Q: How can a small helical protein grip a surface of β-strands where greasy side chains lie among threonines, asparagines and exposed backbone?

A: It has to cover the nonpolar patches while leaving the polar groups with hydrogen-bond partners. That is the problem posed by this site on the bacterial small ribosomal subunit protein uS11. Every structure and outcome here is a model's prediction, untested by experiment.

Q: The target sequence is: MAKGKKVKAKVKKKKKLHVPVGRLFVTSTYNNTVITLTDVDGNVLSWSSGGHIGYKGARKATAFSAQQAAEKLIDLALSQFQMKKLSIMSKGPGLGREPVIRSFQGSPIEVTSIKDVTPRPHNGTRDRSIKRK

The starting design, a 90-residue minibinder, is: SEPEKILSKLKERVAELAKEGKLTLKTVRNIVSAFFENIMPEAREEDRELFISQAELMFENASPENREKFVIQFLEMLMEIYEELEEENQ

Predicted structure:
Amino acid sequence: MAKGKKVKAKVKKKKKLHVPVGRLFVTSTYNNTVITLTDVDGNVLSWSSGGHIGYKGARKATAFSAQQAAEKLIDLALSQFQMKKLSIMSKGPGLGREPVIRSFQGSPIEVTSIKDVTPRPHNGTRDRSIKRK
Amino acid sequence: SEPEKILSKLKERVAELAKEGKLTLKTVRNIVSAFFENIMPEAREEDRELFISQAELMFENASPENREKFVIQFLEMLMEIYEELEEENQ
Repeated sequence: MAKGKKVKAKVKKKKKLHVPVGRLFVTSTYNNTVITLTDVDGNVLSWSSGGHIGYKGARKATAFSAQQAAEKLIDLALSQFQMKKLSIMSKGPGLGREPVIRSFQGSPIEVTSIKDVTPRPHNGTRDRSIKRK
Repeated sequence: SEPEKILSKLKERVAELAKEGKLTLKTVRNIVSAFFENIMPEAREEDRELFISQAELMFENASPENREKFVIQFLEMLMEIYEELEEENQ
């Protein structure tokens, strides 16, 4: 186990902001889930994923790994940004969406809205007007 | 470094598109795709599409006056992801 853990590899600027209201964007497929935390203006604060990105992501996000990704962002939102309120917008059909939403709903952060904008085939609207007599 | 030079050129491209009124979902998709093609070419197609889809979602929900800044910040986020993956491979 000669695996050195290094924090200096973080090239990110230290950003210590009070961000009481934020937004969470959840994008998922059946194999992975990515969540990104922003402020109300859309400035990216942090992100997490339920699976590895790159060449060896053979095992993708499960419901449990998506929950773990959410828990990391919850901890960050509370500890670094003192976040109080959050709105959630989600897109995509994967298994990770609900565990992420449930994790945030169970946190000290107030979830003010949840919107699912997953594109769906438009397939039923024409049928309601076929009774034109 | 070479990835940083590519990132700078992509940011300049975003600024040009925004100035011309051509920062749209299609051009954002192209910019994020170019990031992967030039900086993370071995990323799986599914992962590229996942991040493209997230960029599109966030772009649609950013106020018009913040959209250029958002795209630049999204590229910077992708660069952080790249740097973390490079550390894991070392």

How do they meet?

A: The binder's helix 3 lies across the target's Phe25, Thr27, Val34 and Thr36. Helix 4 reaches the target's Asn43, Trp47 and Ile53, and the loop before helix 3 approaches its Tyr55. Each variant is built on, and compared with, the best design so far, called the incumbent.

Q: What does Glu87→Ser do? This helix 4 glutamate has no steady contact with the target.

A: It is predicted to be harmless. Serine makes no lasting contact either, so the interface probably has little stake in this position. The starting design remains the incumbent.

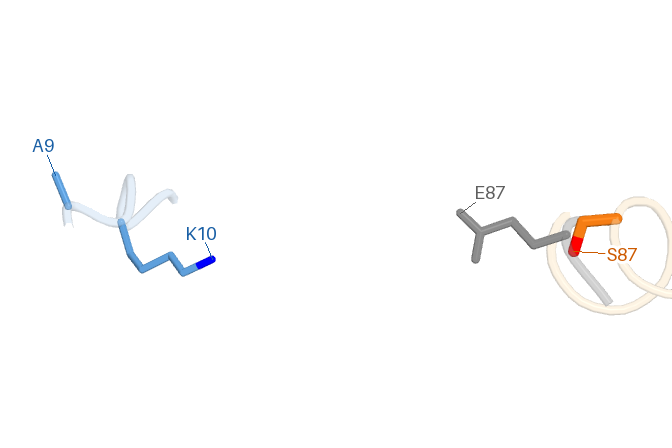
Glu87→Ser with the target's Ala9 and Lys10; in the close-ups the old side chain is gray, the new one orange and the target's residues blue. The close-ups each come from a single predicted structure, whose polar contacts are dashed; the text counts only contacts that most of the models share.

Q: And Glu42→Ser with Asn61→Ser? Glu42, in the loop, grazes the target's Tyr55. Asn61, in helix 3, rests on the target's Phe25 and Met89 and hydrogen-bonds through its backbone to Arg23.

A: The modelled interface is about as good as before, and the pair is not kept. Ser42 settles against Tyr55, while Ser61 loses Met89 but retains Phe25 and the Arg23 bond, which needs no particular side chain.

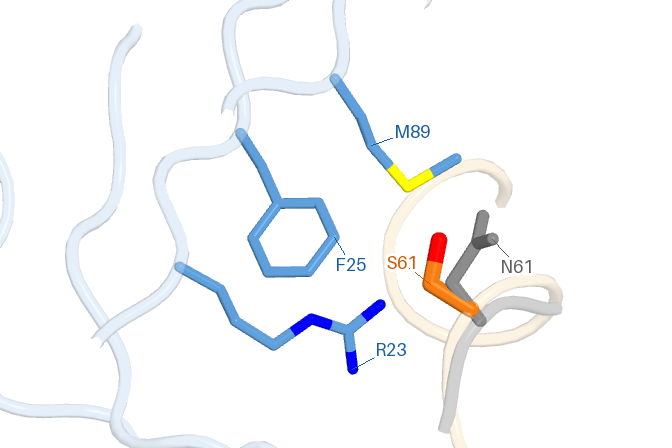
Asn61→Ser with the target's Arg23, Phe25 and Met89.

Q: What about Arg44→Gln with Met77→Gln? The loop arginine hydrogen-bonds to the backbone of the target's Tyr55, and Met77, in helix 4, lies against the target's Trp47.

A: This variant underperforms in silico and is dropped. Gln44 trades the Tyr55 bond for a backbone one with the target's Gly54, and Gln77 adds a hydrogen bond to Trp47. A polar amide may cover that ring less well than methionine, but either substitution could be responsible.

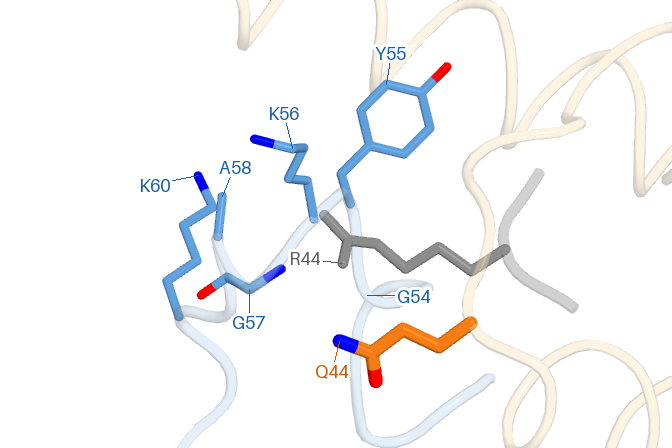
Arg44→Gln with the target's stretch from Gly54 to Ala58, and Lys60.

Q: How does Gln54→His fare with Asn61→Ala? Gln54, in helix 3, hydrogen-bonds to the target's Thr27 and Thr36 and to the backbone of Phe25 and Val34. Asn61 still touches the target's Arg23, Phe25 and Met89.

A: The modelled interface improves, and this becomes the incumbent. His54 gives up the backbone bonds but keeps those to both threonines, and lies against Phe25, Thr27, Val34 and Ile35. Ala61 holds on to Arg23 and Phe25. A flat, polar ring plausibly suits this mixed surface, though the credit belongs to the pair.

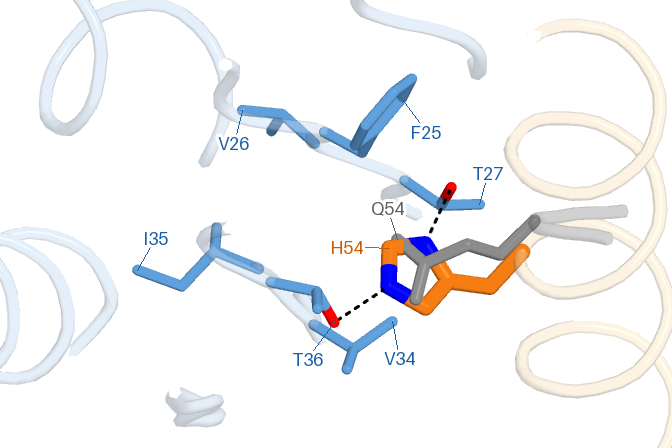
Gln54→His with the target's Phe25, Thr27, Val34, Ile35 and Thr36.

Q: Ala43, in the loop, only brushes the target's Gly54 and Tyr55. What comes of Ala43→Ser?

A: It is predicted to be helpful and joins the incumbent. Serine sits just as lightly on those residues, while the binder's Ile81 regains contact with the target's Ile53. The local contacts do not explain the gain.

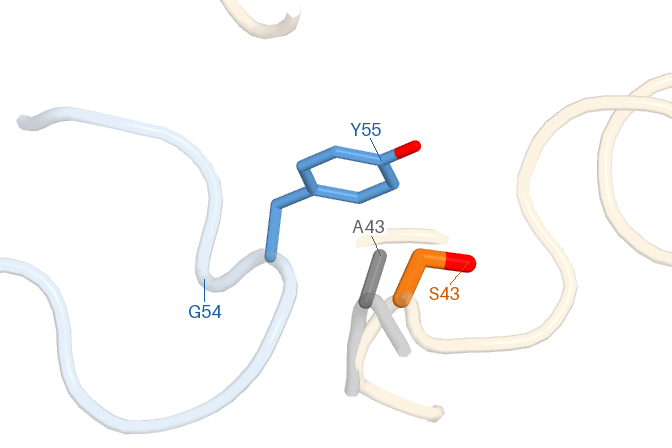
Ala43→Ser with the target's Gly54 and Tyr55.

Q: What happens with His54→Phe and Ile81→Met? His54 bonds to the target's Thr27 and Thr36, and Ile81, in helix 4, sits on the target's Trp47 and Ile53.

A: The modelled interface deteriorates sharply, so neither stays. Met81 keeps its partners and adds the target's Val34. Phe54 touches only Phe25 and Thr27 and cannot hydrogen-bond to the threonines. That loss is the likelier cause, although the substitutions are not separated.

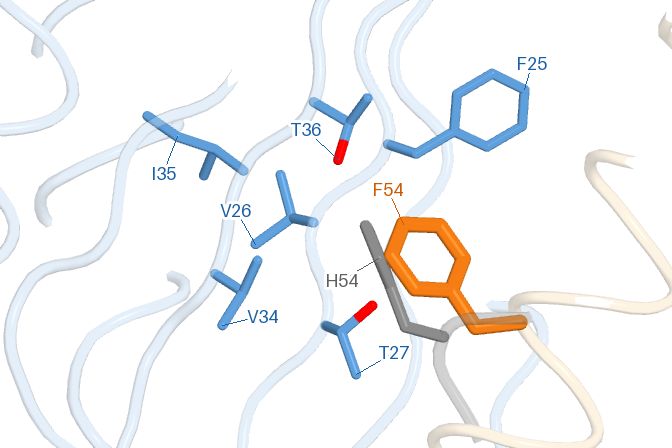
His54→Phe with the target's Phe25, Thr27, Val34 and Thr36.

Q: Tyr82, in helix 4, leans on the target's Tyr55. What of Tyr82→Arg?

A: It performs on a par with the incumbent in silico and is not adopted. Arginine finds no steady partner, and the binder's Glu86 loses its bonds to the target's Tyr55 and Lys56. These peripheral contacts appear dispensable.

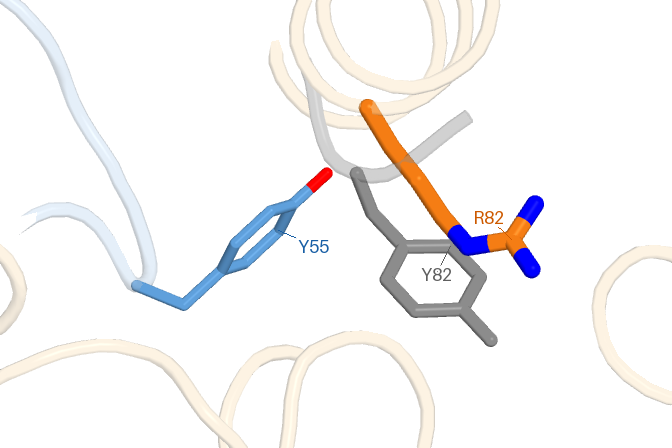
Tyr82→Arg with the target's Tyr55.

Q: And Asn66→Lys? This helix 4 asparagine hydrogen-bonds to the backbone of the target's Asp41.

A: The prediction is that it is harmless, and Asn66 stays. Lysine forms a salt bridge with Asp41, but charges at an interface's edge are already well served by water, so the exchange may be roughly even.

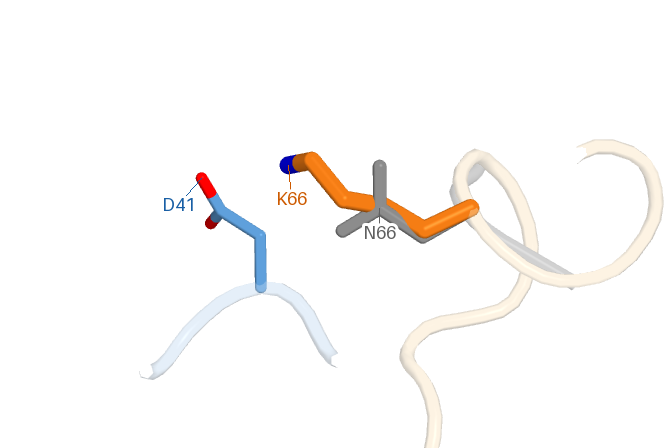
Asn66→Lys with the target's Asp41.

Q: Leu50, in helix 3, nestles among the target's Thr27, Ser28, Thr29, Asn32 and Val34. What does Leu50→Gly do?

A: It is predicted to be very harmful and is discarded. Glycine only skims Thr27 and Thr29. Removing the side chain probably leaves this patch uncovered, and glycine may also loosen the helix.

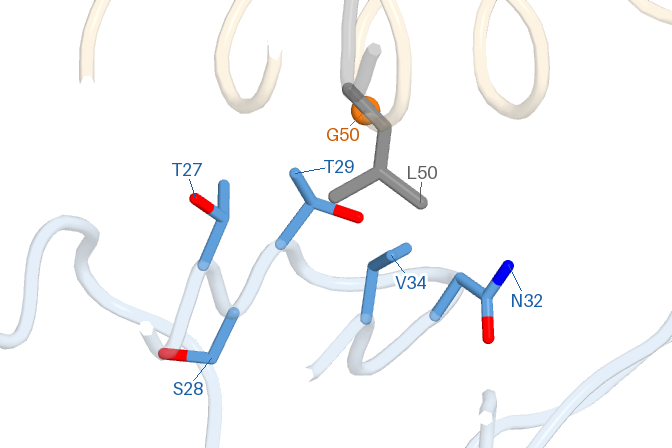
Leu50→Gly with the target's Thr27, Ser28, Thr29, Asn32 and Val34.

Q: Most of those neighbours of the binder's Leu50 are polar. How about Leu50→Gln?

A: That underperforms by a wide margin in silico, so leucine stays. Glutamine hydrogen-bonds to the backbone of the target's Thr27 and Asn32 but loses Val34. Taken with glycine, this suggests a need for nonpolar bulk that new hydrogen bonds cannot replace.

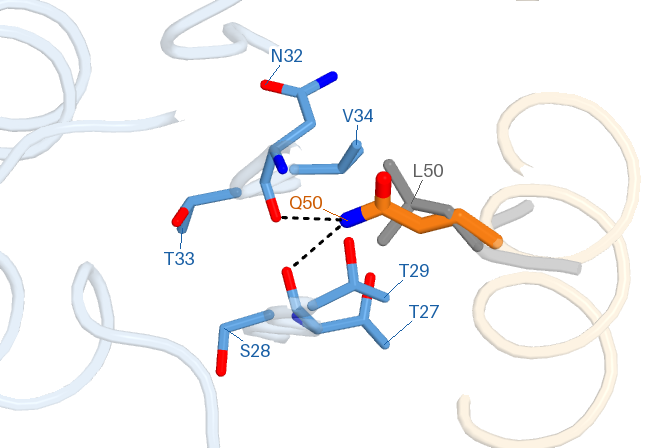
Leu50→Gln with the target's Thr27, Thr29, Asn32 and Val34.

Q: Leu85, in helix 4, now rests on the target's Tyr55. What follows from Leu85→Asp?

A: The modelled interface holds level, and the incumbent is unchanged. Aspartate makes only glancing contact with the target's Ile53, Gly54 and Tyr55. This leucine presumably lies far enough out for a charged replacement to remain in water.

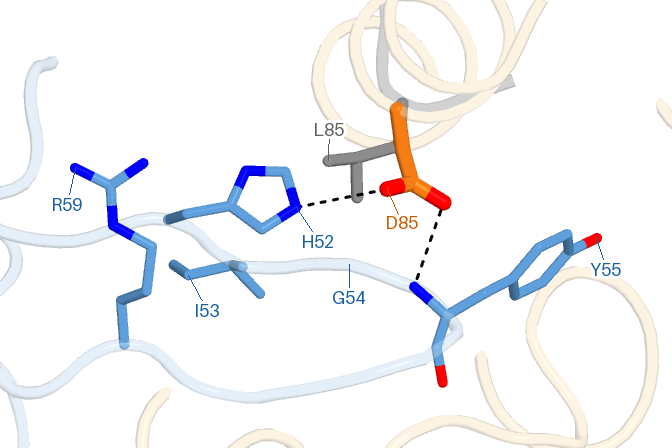
Leu85→Asp with the target's Ile53, Gly54 and Tyr55.

Q: What if Arg44→His accompanies Tyr82→Arg? Arg44 now lies against the target's Gly54, bonded backbone to backbone, and Tyr82 touches the target's Tyr55.

A: Together they are predicted to be harmless, but are not carried forward. His44 hardly reaches Gly54, and Arg82 again has no steady partner. Neither original side chain seems essential.

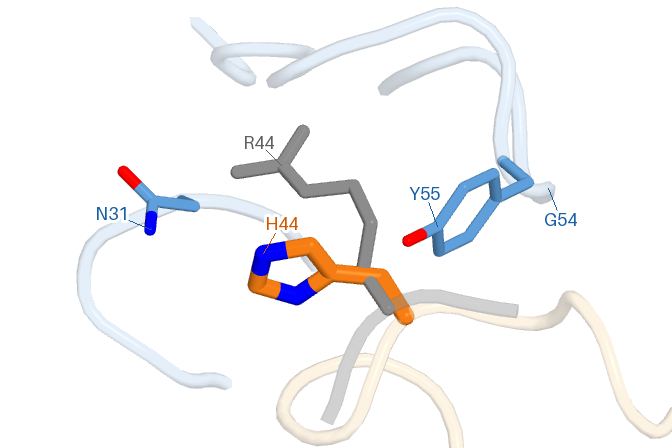
Arg44→His with the target's Asn31, Gly54 and Tyr55.

Q: Leu57, in helix 3, covers the target's Phe25, Met89 and Lys91. What is the effect of Leu57→Phe?

A: It ties with the incumbent in silico, and leucine is retained. The ring extends to the target's Ser90 and Val117, but the binder's Ser53 and Glu56 lose their bonds to Lys91. Broader packing and lost polar contacts may cancel.

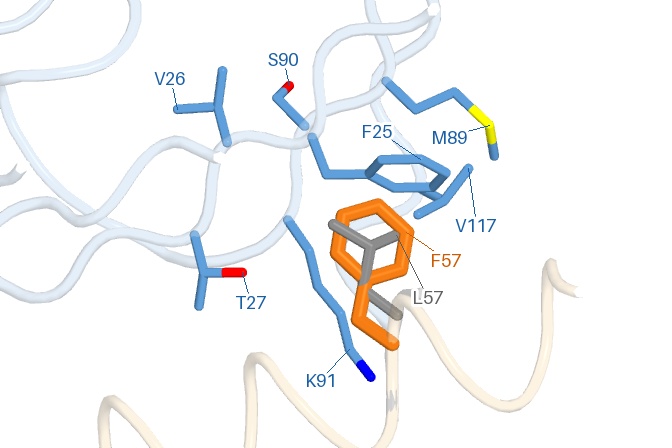
Leu57→Phe with the target's Phe25, Met89, Ser90, Lys91 and Val117.

Q: And Glu83→Gln, at a helix 4 position with no lasting target contact?

A: It is predicted to be harmless and is left out. Glutamine is equally unengaged, so this charge probably matters little, despite some shifting of contacts elsewhere.

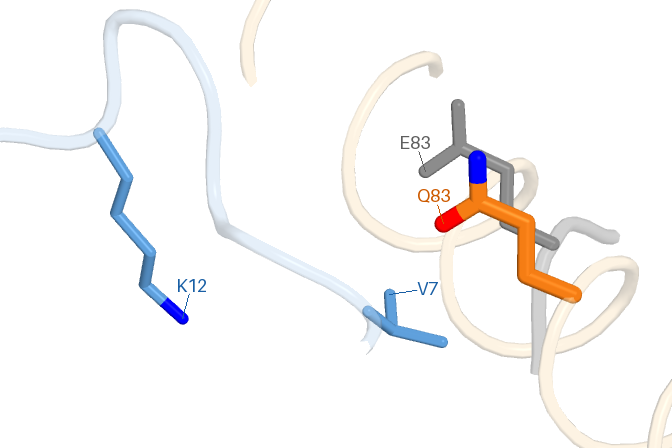
Glu83→Gln with the target's Val7 and Lys12.

Q: What about Glu46→Met with Met77→Tyr? Glu46, in helix 3, hydrogen-bonds to the target's Asn31, and Met77 lies on the target's Trp47.

A: The modelled interface deteriorates, and the pair is set aside. Met46 touches Asn31 without the hydrogen bond, while Tyr77 still meets Trp47. The lost bond or a poorer fit of the rigid ring could be responsible. Both variants replacing Met77 fall behind, but each carries another substitution.

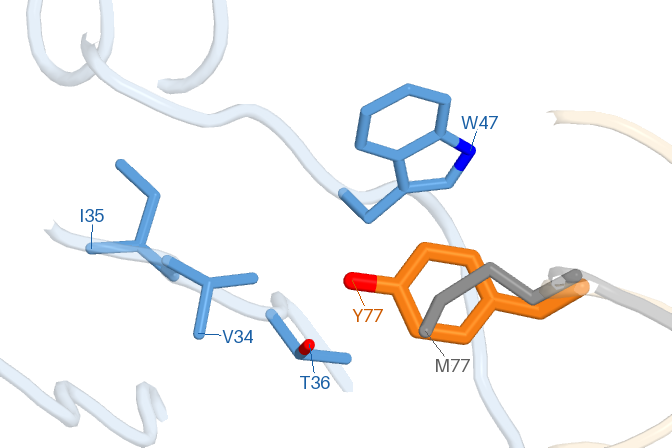
Met77→Tyr with the target's Val34, Ile35, Thr36 and Trp47.

Q: Lys69, in helix 4, by now scarcely reaches the target's Asn43. How does Lys69→Arg do?

A: It outperforms the incumbent in silico and takes its place. Arginine hydrogen-bonds to Asn43 and to the backbone of the target's Asp41, and the binder's Ala61 gains contact with the target's Met89. The broad guanidinium group can probably span acceptors in this loop that lysine's single amine cannot.

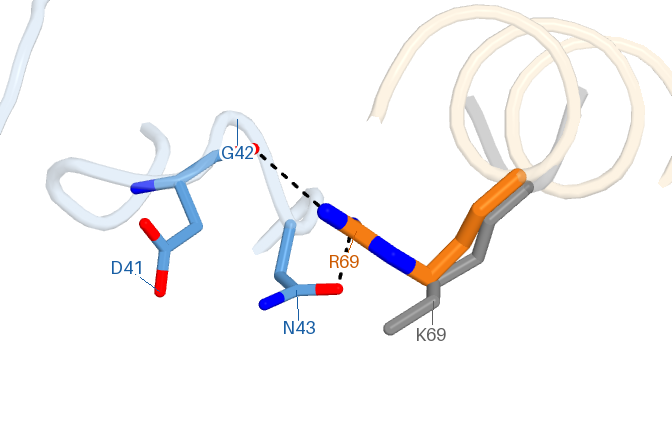
Lys69→Arg with the target's Asp41, Gly42 and Asn43.

Q: Met58, in helix 3, lies over the target's Phe25 and Thr36. What does Met58→Leu give?

A: It is predicted to be harmful, so methionine remains. Leucine keeps Phe25 but loses Thr36, and the binder's Ala61 slips off the target's Met89. A slender, flexible chain likely fits here better than a branched one.

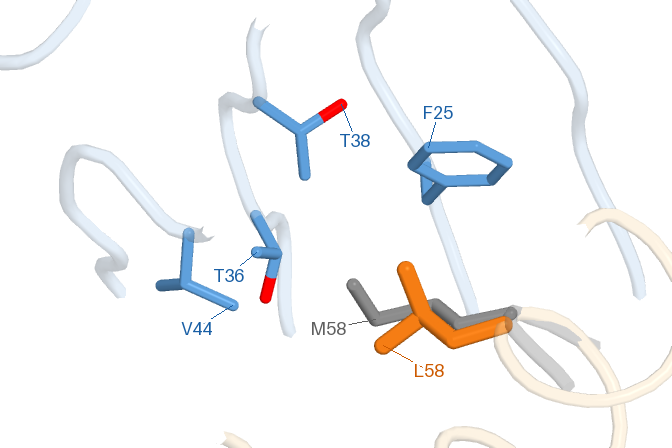
Met58→Leu with the target's Phe25, Thr36, Thr38 and Val44.

Q: And His54→Met with Met58→Tyr? Both original residues touch the target's Phe25 and Thr36, and His54 hydrogen-bonds to its Thr27 and Thr36.

A: The combination underperforms in silico and is not kept. Met54 packs widely but makes neither threonine bond. Tyr58 bonds to Thr36 and reaches the target's Thr38 and Val44, while the binder's Arg69 and Gln73 lose hydrogen bonds to the target's Asn43 and Val44, respectively. Missing histidine bonds or crowding by tyrosine could each explain it.

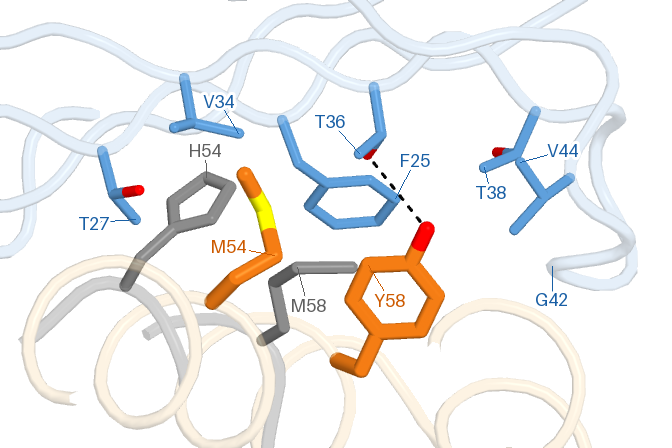
His54→Met and Met58→Tyr with the target's Phe25, Thr27, Val34, Thr36, Thr38 and Val44.

Q: Phe70, in helix 4, just grazes the target's Gly42. What about Phe70→Met?

A: The modelled interface is essentially unchanged, and Phe70 stays. Methionine is just as marginal a contact, so the target probably senses little of the swap.

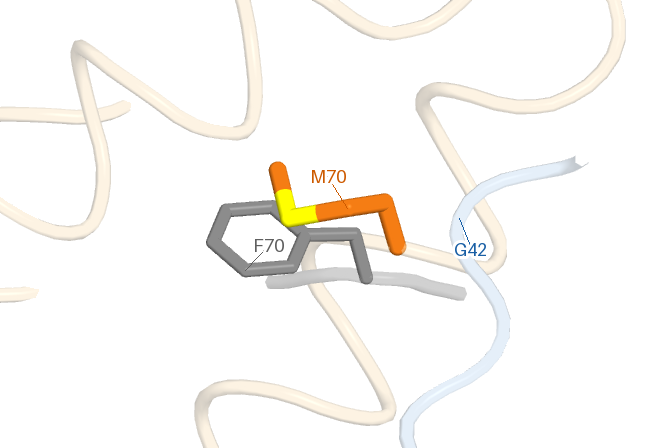
Phe70→Met with the target's Gly42.

Q: Which design is best overall?

A: The one carrying Ala43→Ser, Gln54→His, Asn61→Ala and Lys69→Arg. It far outperforms the start in silico, and its interface is predicted with confidence.

Its sequence is: SEPEKILSKLKERVAELAKEGKLTLKTVRNIVSAFFENIMPESREEDRELFISHAELMFEAASPENRERFVIQFLEMLMEIYEELEEENQ

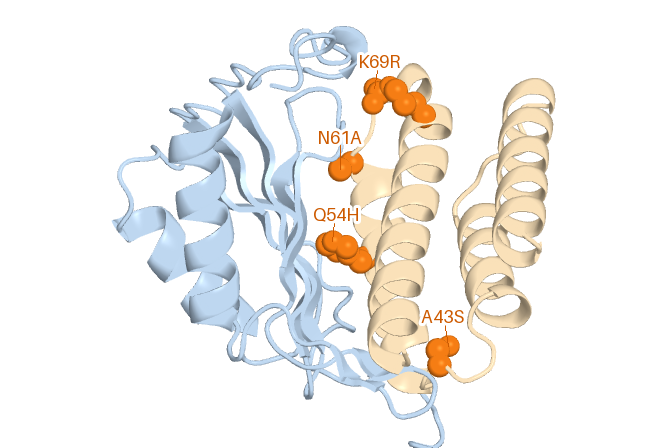
The whole final complex, with the target pale blue, the binder pale orange and the side chains that differ from the start as orange spheres.

Q: What does this target want from a binder?

A: The predictions favor a helix 3 that matches the strands' mixed chemistry. Binder position 50 wants nonpolar bulk, as leucine supplies against the target's Thr27, Asn32 and Val34. Position 54 seems best served by histidine, which packs while bonding to the target's Thr27 and Thr36. Position 58 favors methionine over the target's Phe25 and Thr36, with leucine or phenylalanine at 57 and room for a small residue at 61.

On helix 4, they favor arginine at 69 for the target's loop around Asp41 and Asn43 and, less certainly, methionine at 77 against its Trp47. Serine is preferred to alanine at loop position 43, for unclear reasons. Binder positions 66, 70, 82, 83, 85 and 87 tolerate the changes tried.

The predictions argue against glycine or glutamine at 50, leucine at 58 and, judging from paired substitutions, a side chain at 54 that cannot bond to the threonines. Added hydrogen bonds or salt bridges do not reliably help, least of all when they cost nonpolar packing at the centre of the site.